The starting design is a 90-residue minibinder that lays its first helix along a largely helical face of its target, a DUF2508 family protein from Clostridium, with its second helix adding contacts alongside. All structures and binding effects described here are computational predictions, with no experimental measurements behind them.

Target sequence: MDRKKVIEMICDYNKYDEEQKQIINYLEEARVEWENARICFQFVSDPKLIDLVIYKEDEAKAKYVYFLSLAKEKGIKLDATLMVE

Starting binder: MDEEDEEEIDIEELFIAIMDFSSRTRRLVRRFILGSKDPASTSKLRIKFNKLYNKIVKNGVSLSSLKEIEKKLEKAKSIEDLIEVVNELL

Backbone model:
Amino acid sequence: MDRKKVIEMICDYNKYDEEQKQIINYLEEARVEWENARICFQFVSDPKLIDLVIYKEDEAKAKYVYFLSLAKEKGIKLDATLMVE
Amino acid sequence: MDEEDEEEIDIEELFIAIMDFSSRTRRLVRRFILGSKDPASTSKLRIKFNKLYNKIVKNGVSLSSLKEIEKKLEKAKSIEDLIEVVNELL
């Protein structure tokens, strides 16, 4: 993530309508949730907490997959918007 | 443009494949962590495996490379083996 990529996202983001903006925001949230679950895995040792963190990672993946499919259905172009080079 | 310019970078599909890889390999790592009584080994495995994930996510990989990496990880027979495999992939 450098400022050049963020600027490109901002420029493209402003052309979207409110529904499209919400879908993009949900995708970003799911990606962040996925990253956070991976980080939490570093710090849990209780077997039930380990399982909880793994399930949270799976939940975030399911959200991402769903909102990505919805974005494609709505014609939102997401190639570089949510992925850093 | 909504056509062939998108074909060169199917990054969303690759990212989903990376998420699937993470889901399966996380369960593998869990098995070794829970089967070990050595906190130093489990801590080292967590740190090294997180570095591998970050490398894969940041740099990207092909789908065939993900499958090959997963096969190597699945062959590990001990936590020490798994750590060594991860080190070779870093």
């Amino acid at each position: 993530m450098d400022r050049k990529k963020v600027i490109e996202m901002i420029c493209d983001y402003n052309k979207y309508d409110e529904e499209q903006k919400q879908i993009i925001n949900y995708l970003e949230e799911a990606r962040v949730e996925w990253e956070n679950a991976r980080i939490c895995f570093q710090f849990v040792s209780d077997p039930k907490l380990i399982d909880l963190v793994i399930y949270k990672e799976d939940e975030a993946k399911a959200k991402y997959v769903y909102f990505l499919s919805l974005a494609k259905e709505k014609g939102i172009k997401l190639d570089a918007t949510l992925m850093v080079e | 443009m909504d056509e062939e310019d998108e074909e060169e970078i199917d990054i969303e599909e690759l990212f989903i494949a990376i998420m699937d890889f993470s889901s399966r390999t996380r369960r593998l790592v869990r098995r070794f962590i829970l089967g070990s009584k050595d906190p130093a080994s489990t801590s080292k495995l967590r740190i090294k495996f997180n570095k591998l994930y970050n490398k894969i996510v940041k740099n990207g990989v092909s789908l065939s490379s993900l499958k090959e990496i997963e096969k190597k990880l699945e062959k590990a027979k001990s936590i020490e083996d798994l750590i060594e495999v991860v080190n070779e992939l870093l």

Early in helix 1, binder F15, I16 and M19 cover a patch around target W34 and Y64. The middle is polar: binder D20, R26 and R27 form salt bridges with target K61, E57 and D58, respectively. Farther along, binder V29 and I33 meet target F41, while helix 2 reaches target R38 and Q42.

Problem: What happens with E12G and R46K together? Binder E12, in helix 1, lies against target L68 and L78. Binder R46, in helix 2, contacts target Q42 and hydrogen bonds to the backbone of F41 and V44.

Solution: The modelled interaction gets stronger, and this design becomes the current lead. G12 only grazes the target, K46 keeps the Q42 and V44 contacts, and binder I11 gains contact with target D79. Removing a carboxylate from beside leucines may help, but neither replacement can be credited separately.

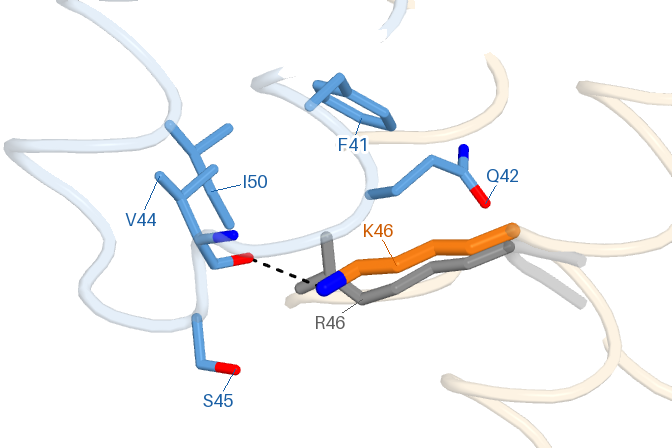
R46K near target F41, Q42 and V44, with the old side chain in gray, the new one in orange and target residues in blue. These views use one predicted model apiece and draw its polar contacts as dashes; some don't hold up in repeat predictions, and the text doesn't count them.

Problem: How does R26M fare? Midway along helix 1, binder R26 rests against target F41 and I54 and pairs with E57, while also lying against the positively charged R38.

Solution: The replacement is predicted to be neutral and is not kept. Methionine touches the same residues, though binder I33 loses target F41. Giving up a salt bridge may roughly cancel the relief from charge repulsion.

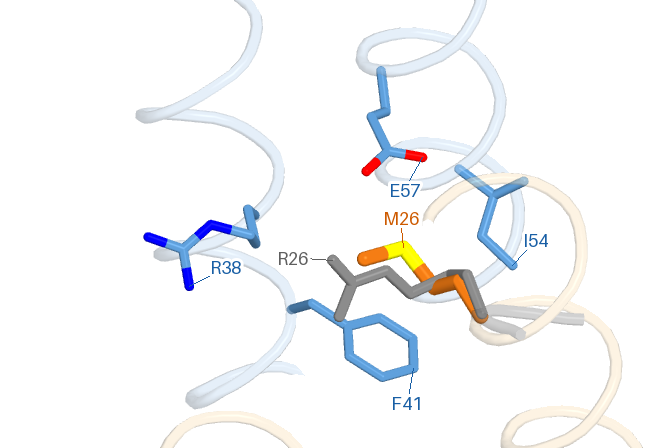
R26M among target R38, F41, I54 and E57.

Problem: What about E13D with L34A, at opposite ends of helix 1? Binder E13 forms a salt bridge with target K72, and binder L34 touches target P47.

Solution: Predicted affinity decreases, so the current lead stays. D13 preserves the salt bridge, but A34 has no lasting contact, and binder R27 picks up target I54. Lost hydrophobic cover over P47 is a plausible cause, although aspartate's lower helix propensity could contribute.

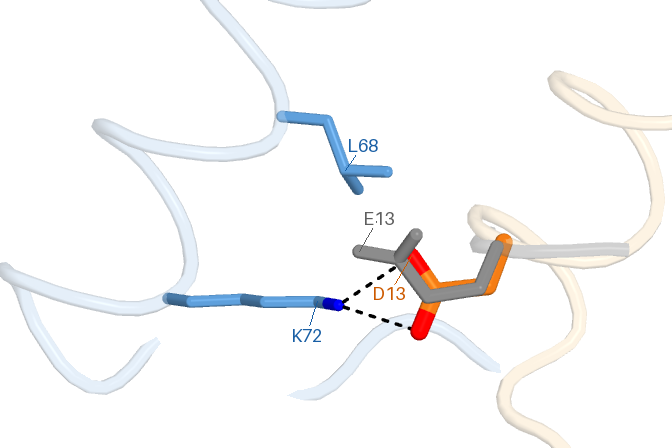
E13D beside target L68 and K72.

Problem: What does F15W do? In helix 1, the ring of binder F15 sits against target R31, W34 and Y64.

Solution: Predicted affinity hardly moves, and phenylalanine stays. Tryptophan keeps those neighbours and adds target M83, while binder I18 and S22 reach target W34 and binder M19 reaches target R31. The site seems to accept a larger ring without rewarding it.

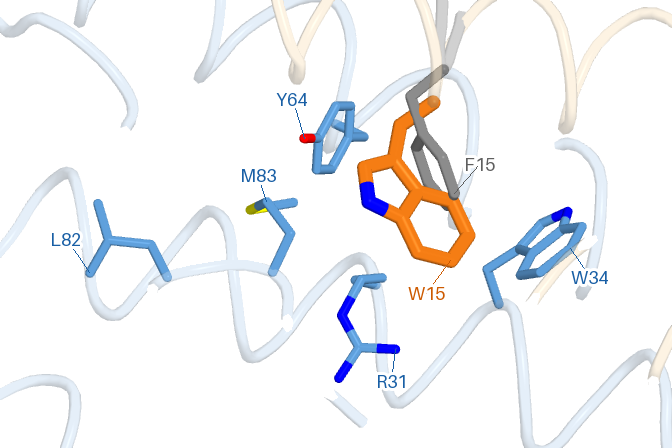
F15W with target R31, W34, Y64 and M83.

Problem: Binder R27, in helix 1, forms a salt bridge with target D58. What follows from R27L?

Solution: The modelled interaction is about as strong as before, and the replacement is left behind. Leucine settles against target I54, and binder S23 gains a hydrogen bond to target K61. These contacts may compensate for the salt bridge, or it may have contributed little.

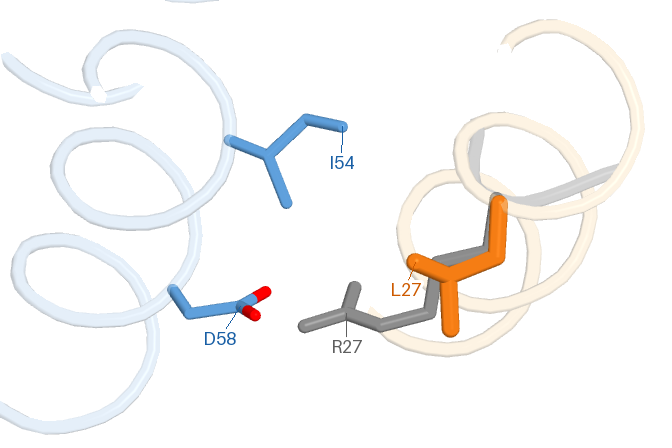
R27L next to target I54 and D58.

Problem: How does R26M behave alongside Y53F? Binder R26 contacts target R38, F41, I54 and E57, while binder Y53, in helix 2, leans on target R38.

Solution: This pair is predicted to be neutral, leaving the current lead in place. Both new side chains retain their partners, though binder I33 and V57 lose target F41 and W34, respectively. Since R26M alone is also neutral, the tyrosine hydroxyl appears dispensable here.

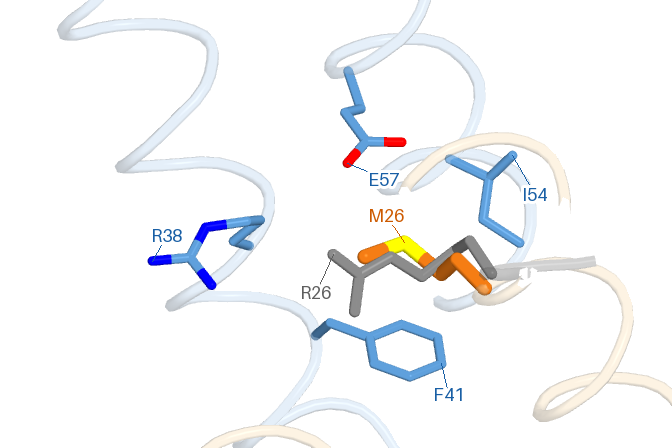
R26M facing target R38, F41, I54 and E57.

Problem: Binder N50, in helix 2, touches target Q42. What is the effect of lengthening it through N50Q?

Solution: The replacement is expected neither to help nor to hurt, and is not adopted. Glutamine still touches Q42, so its extra methylene apparently brings the amide no new partner.

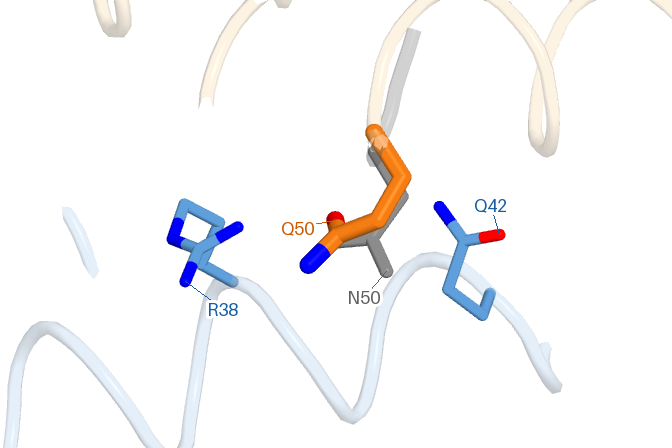
N50Q near target R38 and Q42.

Problem: What do M19Q and D20W do to helix 1? Binder M19 nestles among target W34, K61 and Y64, and binder D20 forms a salt bridge with that same lysine.

Solution: Predicted affinity decreases sharply, and the pair is discarded. The binder can no longer be placed reliably on the target, so new contacts cannot be described. Putting a polar amide between aromatic rings may be costly, as may trading a charge partner for a bulky ring.

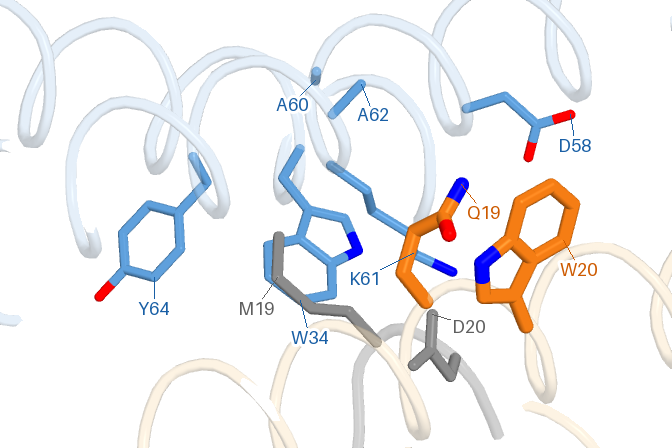
M19Q and D20W with target W34, K61 and Y64.

Problem: Binder S22, in helix 1, hydrogen bonds to target E57. How does S22T compare?

Solution: The replacement is predicted to be beneficial and joins E12G and R46K in the current lead. Threonine trades the E57 bond for contact with target W34. Binder R26 now hydrogen bonds to the backbone of target R38, and their charges no longer crowd each other. Binder K46 exchanges its bond to target Q42 for one to S45, and binder I11 meets target A80. The added methyl group probably suits the neighbouring indole, though these wider adjustments may share in the gain.

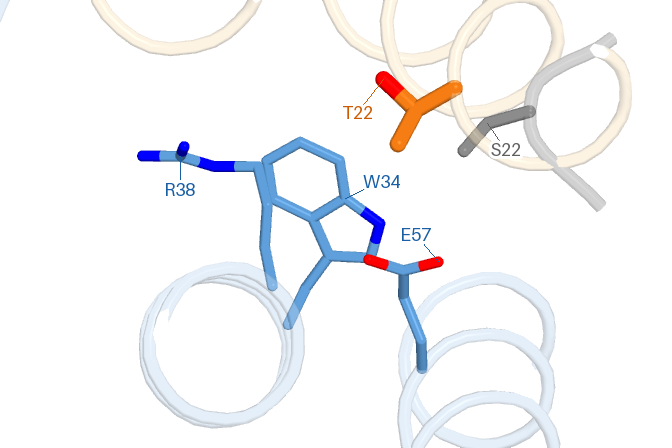
S22T among target W34, R38 and E57.

Problem: What does the charge reversal K46D bring? Binder K46 lies against target F41 and hydrogen bonds to a target loop, at S45 and the backbone of V44.

Solution: The modelled interaction gets weaker, so lysine stays. Aspartate still contacts the loop, but the binder shifts. Its R26 and V29 leave target F41, while helix 1 gains contacts with target D51, V53 and I54. A long, positive side chain may be better at reaching the loop without disturbing the rest.

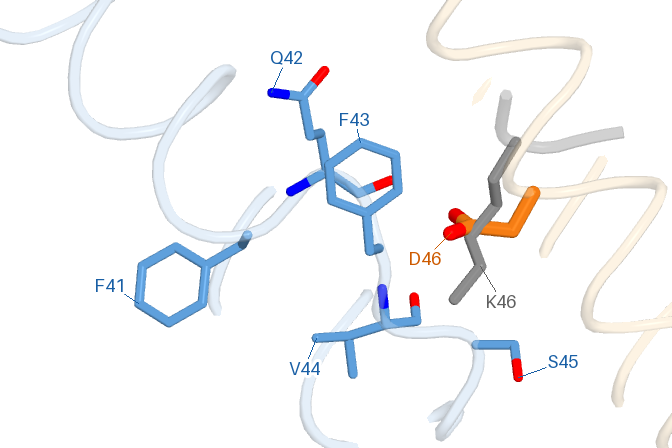
K46D beside target F41, V44 and S45.

Problem: What comes of combining R30V and K46W? Binder R30, in helix 1, runs along target I50 and I54 and pairs with D51. Binder K46 contacts target F41, V44 and S45.

Solution: The combination is predicted to be strongly deleterious and is dropped. Valine retains only I50. Tryptophan touches F41 and I50 and bonds to the target backbone, but binder V29 and I33 both lose F41. The missing salt bridge, displacement by the large ring, or both could be responsible.

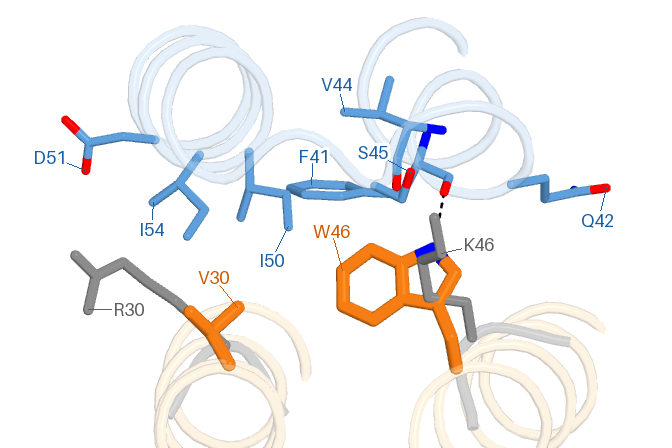
K46W and R30V with target F41, V44, I50, D51 and I54.

Problem: How do F15I and R26T fare together? Binder F15 contacts target R31, W34 and Y64. Binder R26 engages target F41, I54, E57 and the backbone of R38.

Solution: The modelled interaction gets much weaker, and neither is kept. Isoleucine touches target Y64 and M83 but loses R31 and W34. Threonine hydrogen bonds to R38 but loses E57. The binder also shifts, and its I33 leaves target F41. These shorter, branched residues may lack the necessary reach, although their effects cannot be separated.

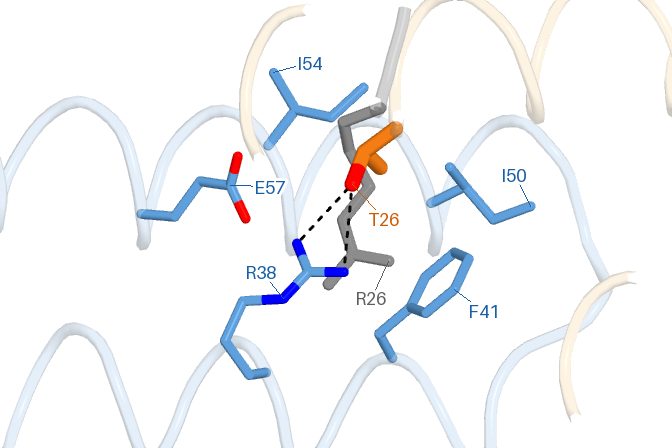
R26T near target R38, F41, I54 and E57.

Problem: Binder I18, in helix 1, only brushes target W34. What happens with its isomer, in I18L?

Solution: This replacement is expected to hurt, and isoleucine remains. Leucine makes fuller contact with W34, but binder V57 loses that ring, and binder K46 switches its hydrogen bond from target S45 to Q42. The new contact may come at the expense of better ones.

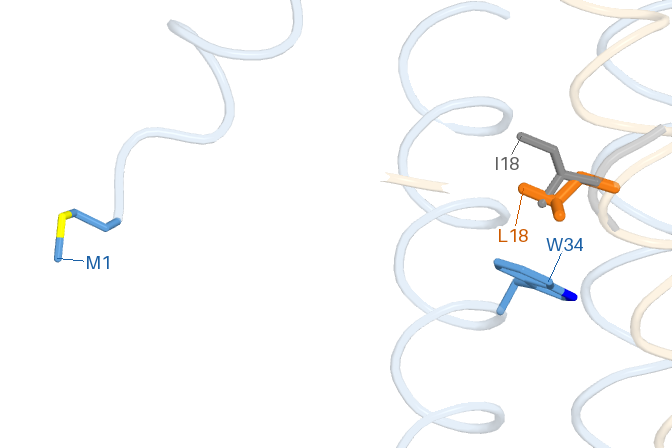
I18L with target M1 and W34.

Problem: What about I33H with Y53F? Binder I33, late in helix 1, touches target F41, and binder Y53 rests on target R38.

Solution: A decrease in predicted affinity leaves the current lead unchanged. Histidine contacts target P47 and I50 in place of F41, and binder L34 loses P47. Among other adjustments, F53 adds target W34 and binder R26 loses its bond to target R38. Because Y53F seemed harmless earlier, the more polar histidine is the likelier cause, though that comparison involves a different background.

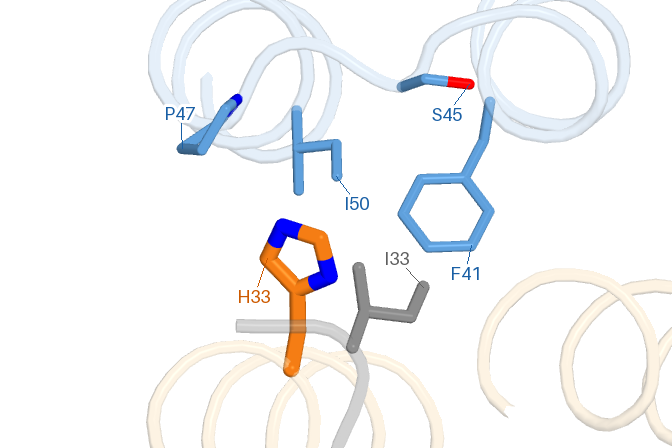
I33H among target F41, P47 and I50.

Problem: What is the effect of M19E with D20L? Binder M19 contacts target W34, K61 and Y64, while binder D20 pairs with the charge of K61.

Solution: The pair is expected to hurt greatly and is set aside. No dependable bound arrangement emerges to inspect. Moving the acid one position plausibly puts charge into an aromatic patch while depriving K61 of its original partner.

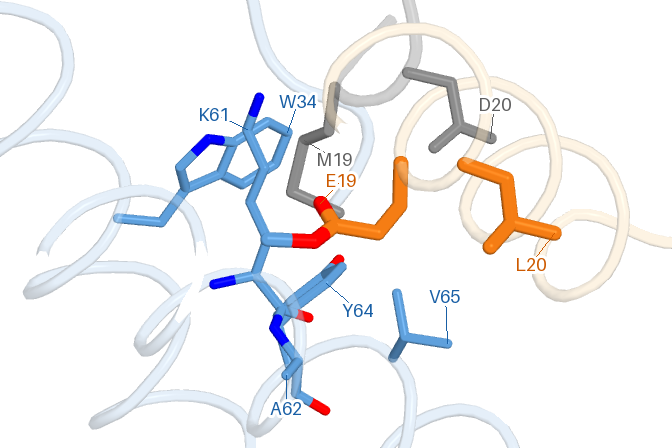
M19E and D20L near target W34, K61, Y64 and V65.

Problem: How do D10S and L14F affect the design? Binder D10, in a loop before helix 1, forms a salt bridge with target K72. Binder L14, within the helix, has no persistent target contact.

Solution: Together they are predicted to be deleterious, and are not carried forward. Neither new residue holds a contact with the target. The lost salt bridge is the simplest explanation, but an effect of phenylalanine on the binder itself remains possible.

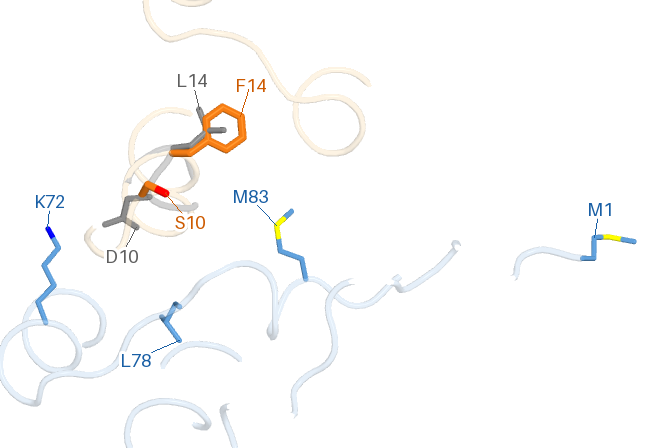
D10S and L14F with target K72, L78 and M83.

Problem: What does F15W do now that the binder carries T22? Binder F15 still sits against target R31, W34 and Y64.

Solution: Predicted affinity is essentially unchanged, and the current lead stands. Tryptophan keeps the same partners. Binder I9 and I11 gain backbone hydrogen bonds with target T81 and D79, and binder D10 meets target L78, while I11 loses target A80. The contacts do not explain why these additions bring no gain.

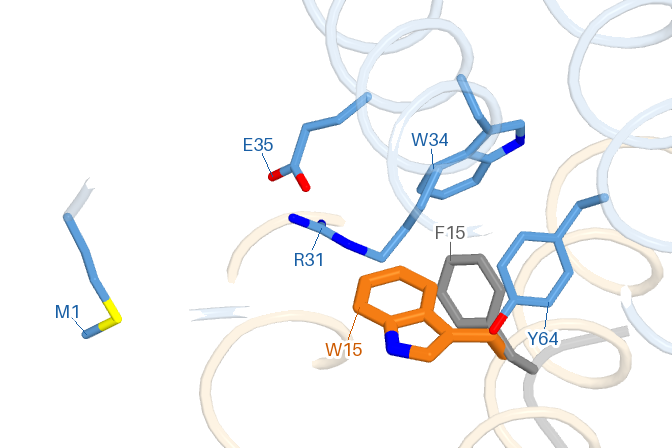
F15W beside target R31, W34 and Y64.

The best design overall carries E12G, R46K and S22T. Its interface is modelled with confidence, and its predicted interaction is much stronger than that of the starting design.

Final binder: MDEEDEEEIDIGELFIAIMDFTSRTRRLVRRFILGSKDPASTSKLKIKFNKLYNKIVKNGVSLSSLKEIEKKLEKAKSIEDLIEVVNELL

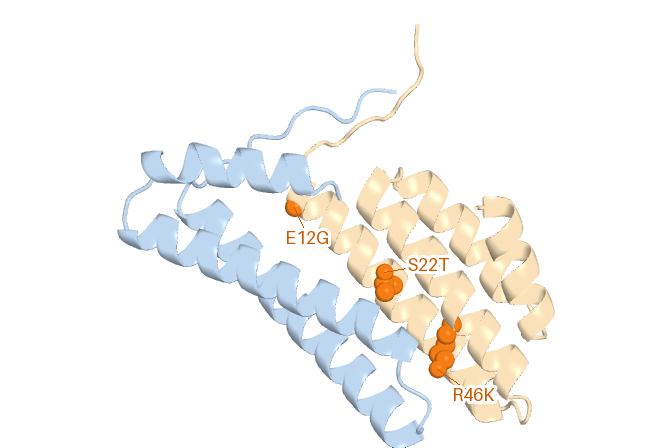
The final complex, with the target in pale blue, the binder in pale orange and side chains that differ from the start as orange spheres.

The predictions favor a binder that covers both of this target's aromatic patches. Around target W34 and Y64, that means an aromatic ring at binder position 15, isoleucine at 18, methionine at 19 and threonine at 22. Around target F41 and P47, it means hydrophobic residues at binder positions 29, 33 and 34, with a long, positive side chain at 46 reaching the adjacent target loop. Lysine there does best in combination with glycine at 12.

The favored designs also keep acids at binder positions 10 and 20, opposite target K72 and K61, and arginine at 30, opposite target D51, although the evidence for each comes from paired replacements. Binder position 26 accepts a long side chain, either arginine or methionine, and position 27 can do without its charge. The predictions argue against an acid at 46, against polar residues at 19 combined with hydrophobic ones at 20, and against changes that pull helix 1 away from target F41, even when they add contacts elsewhere.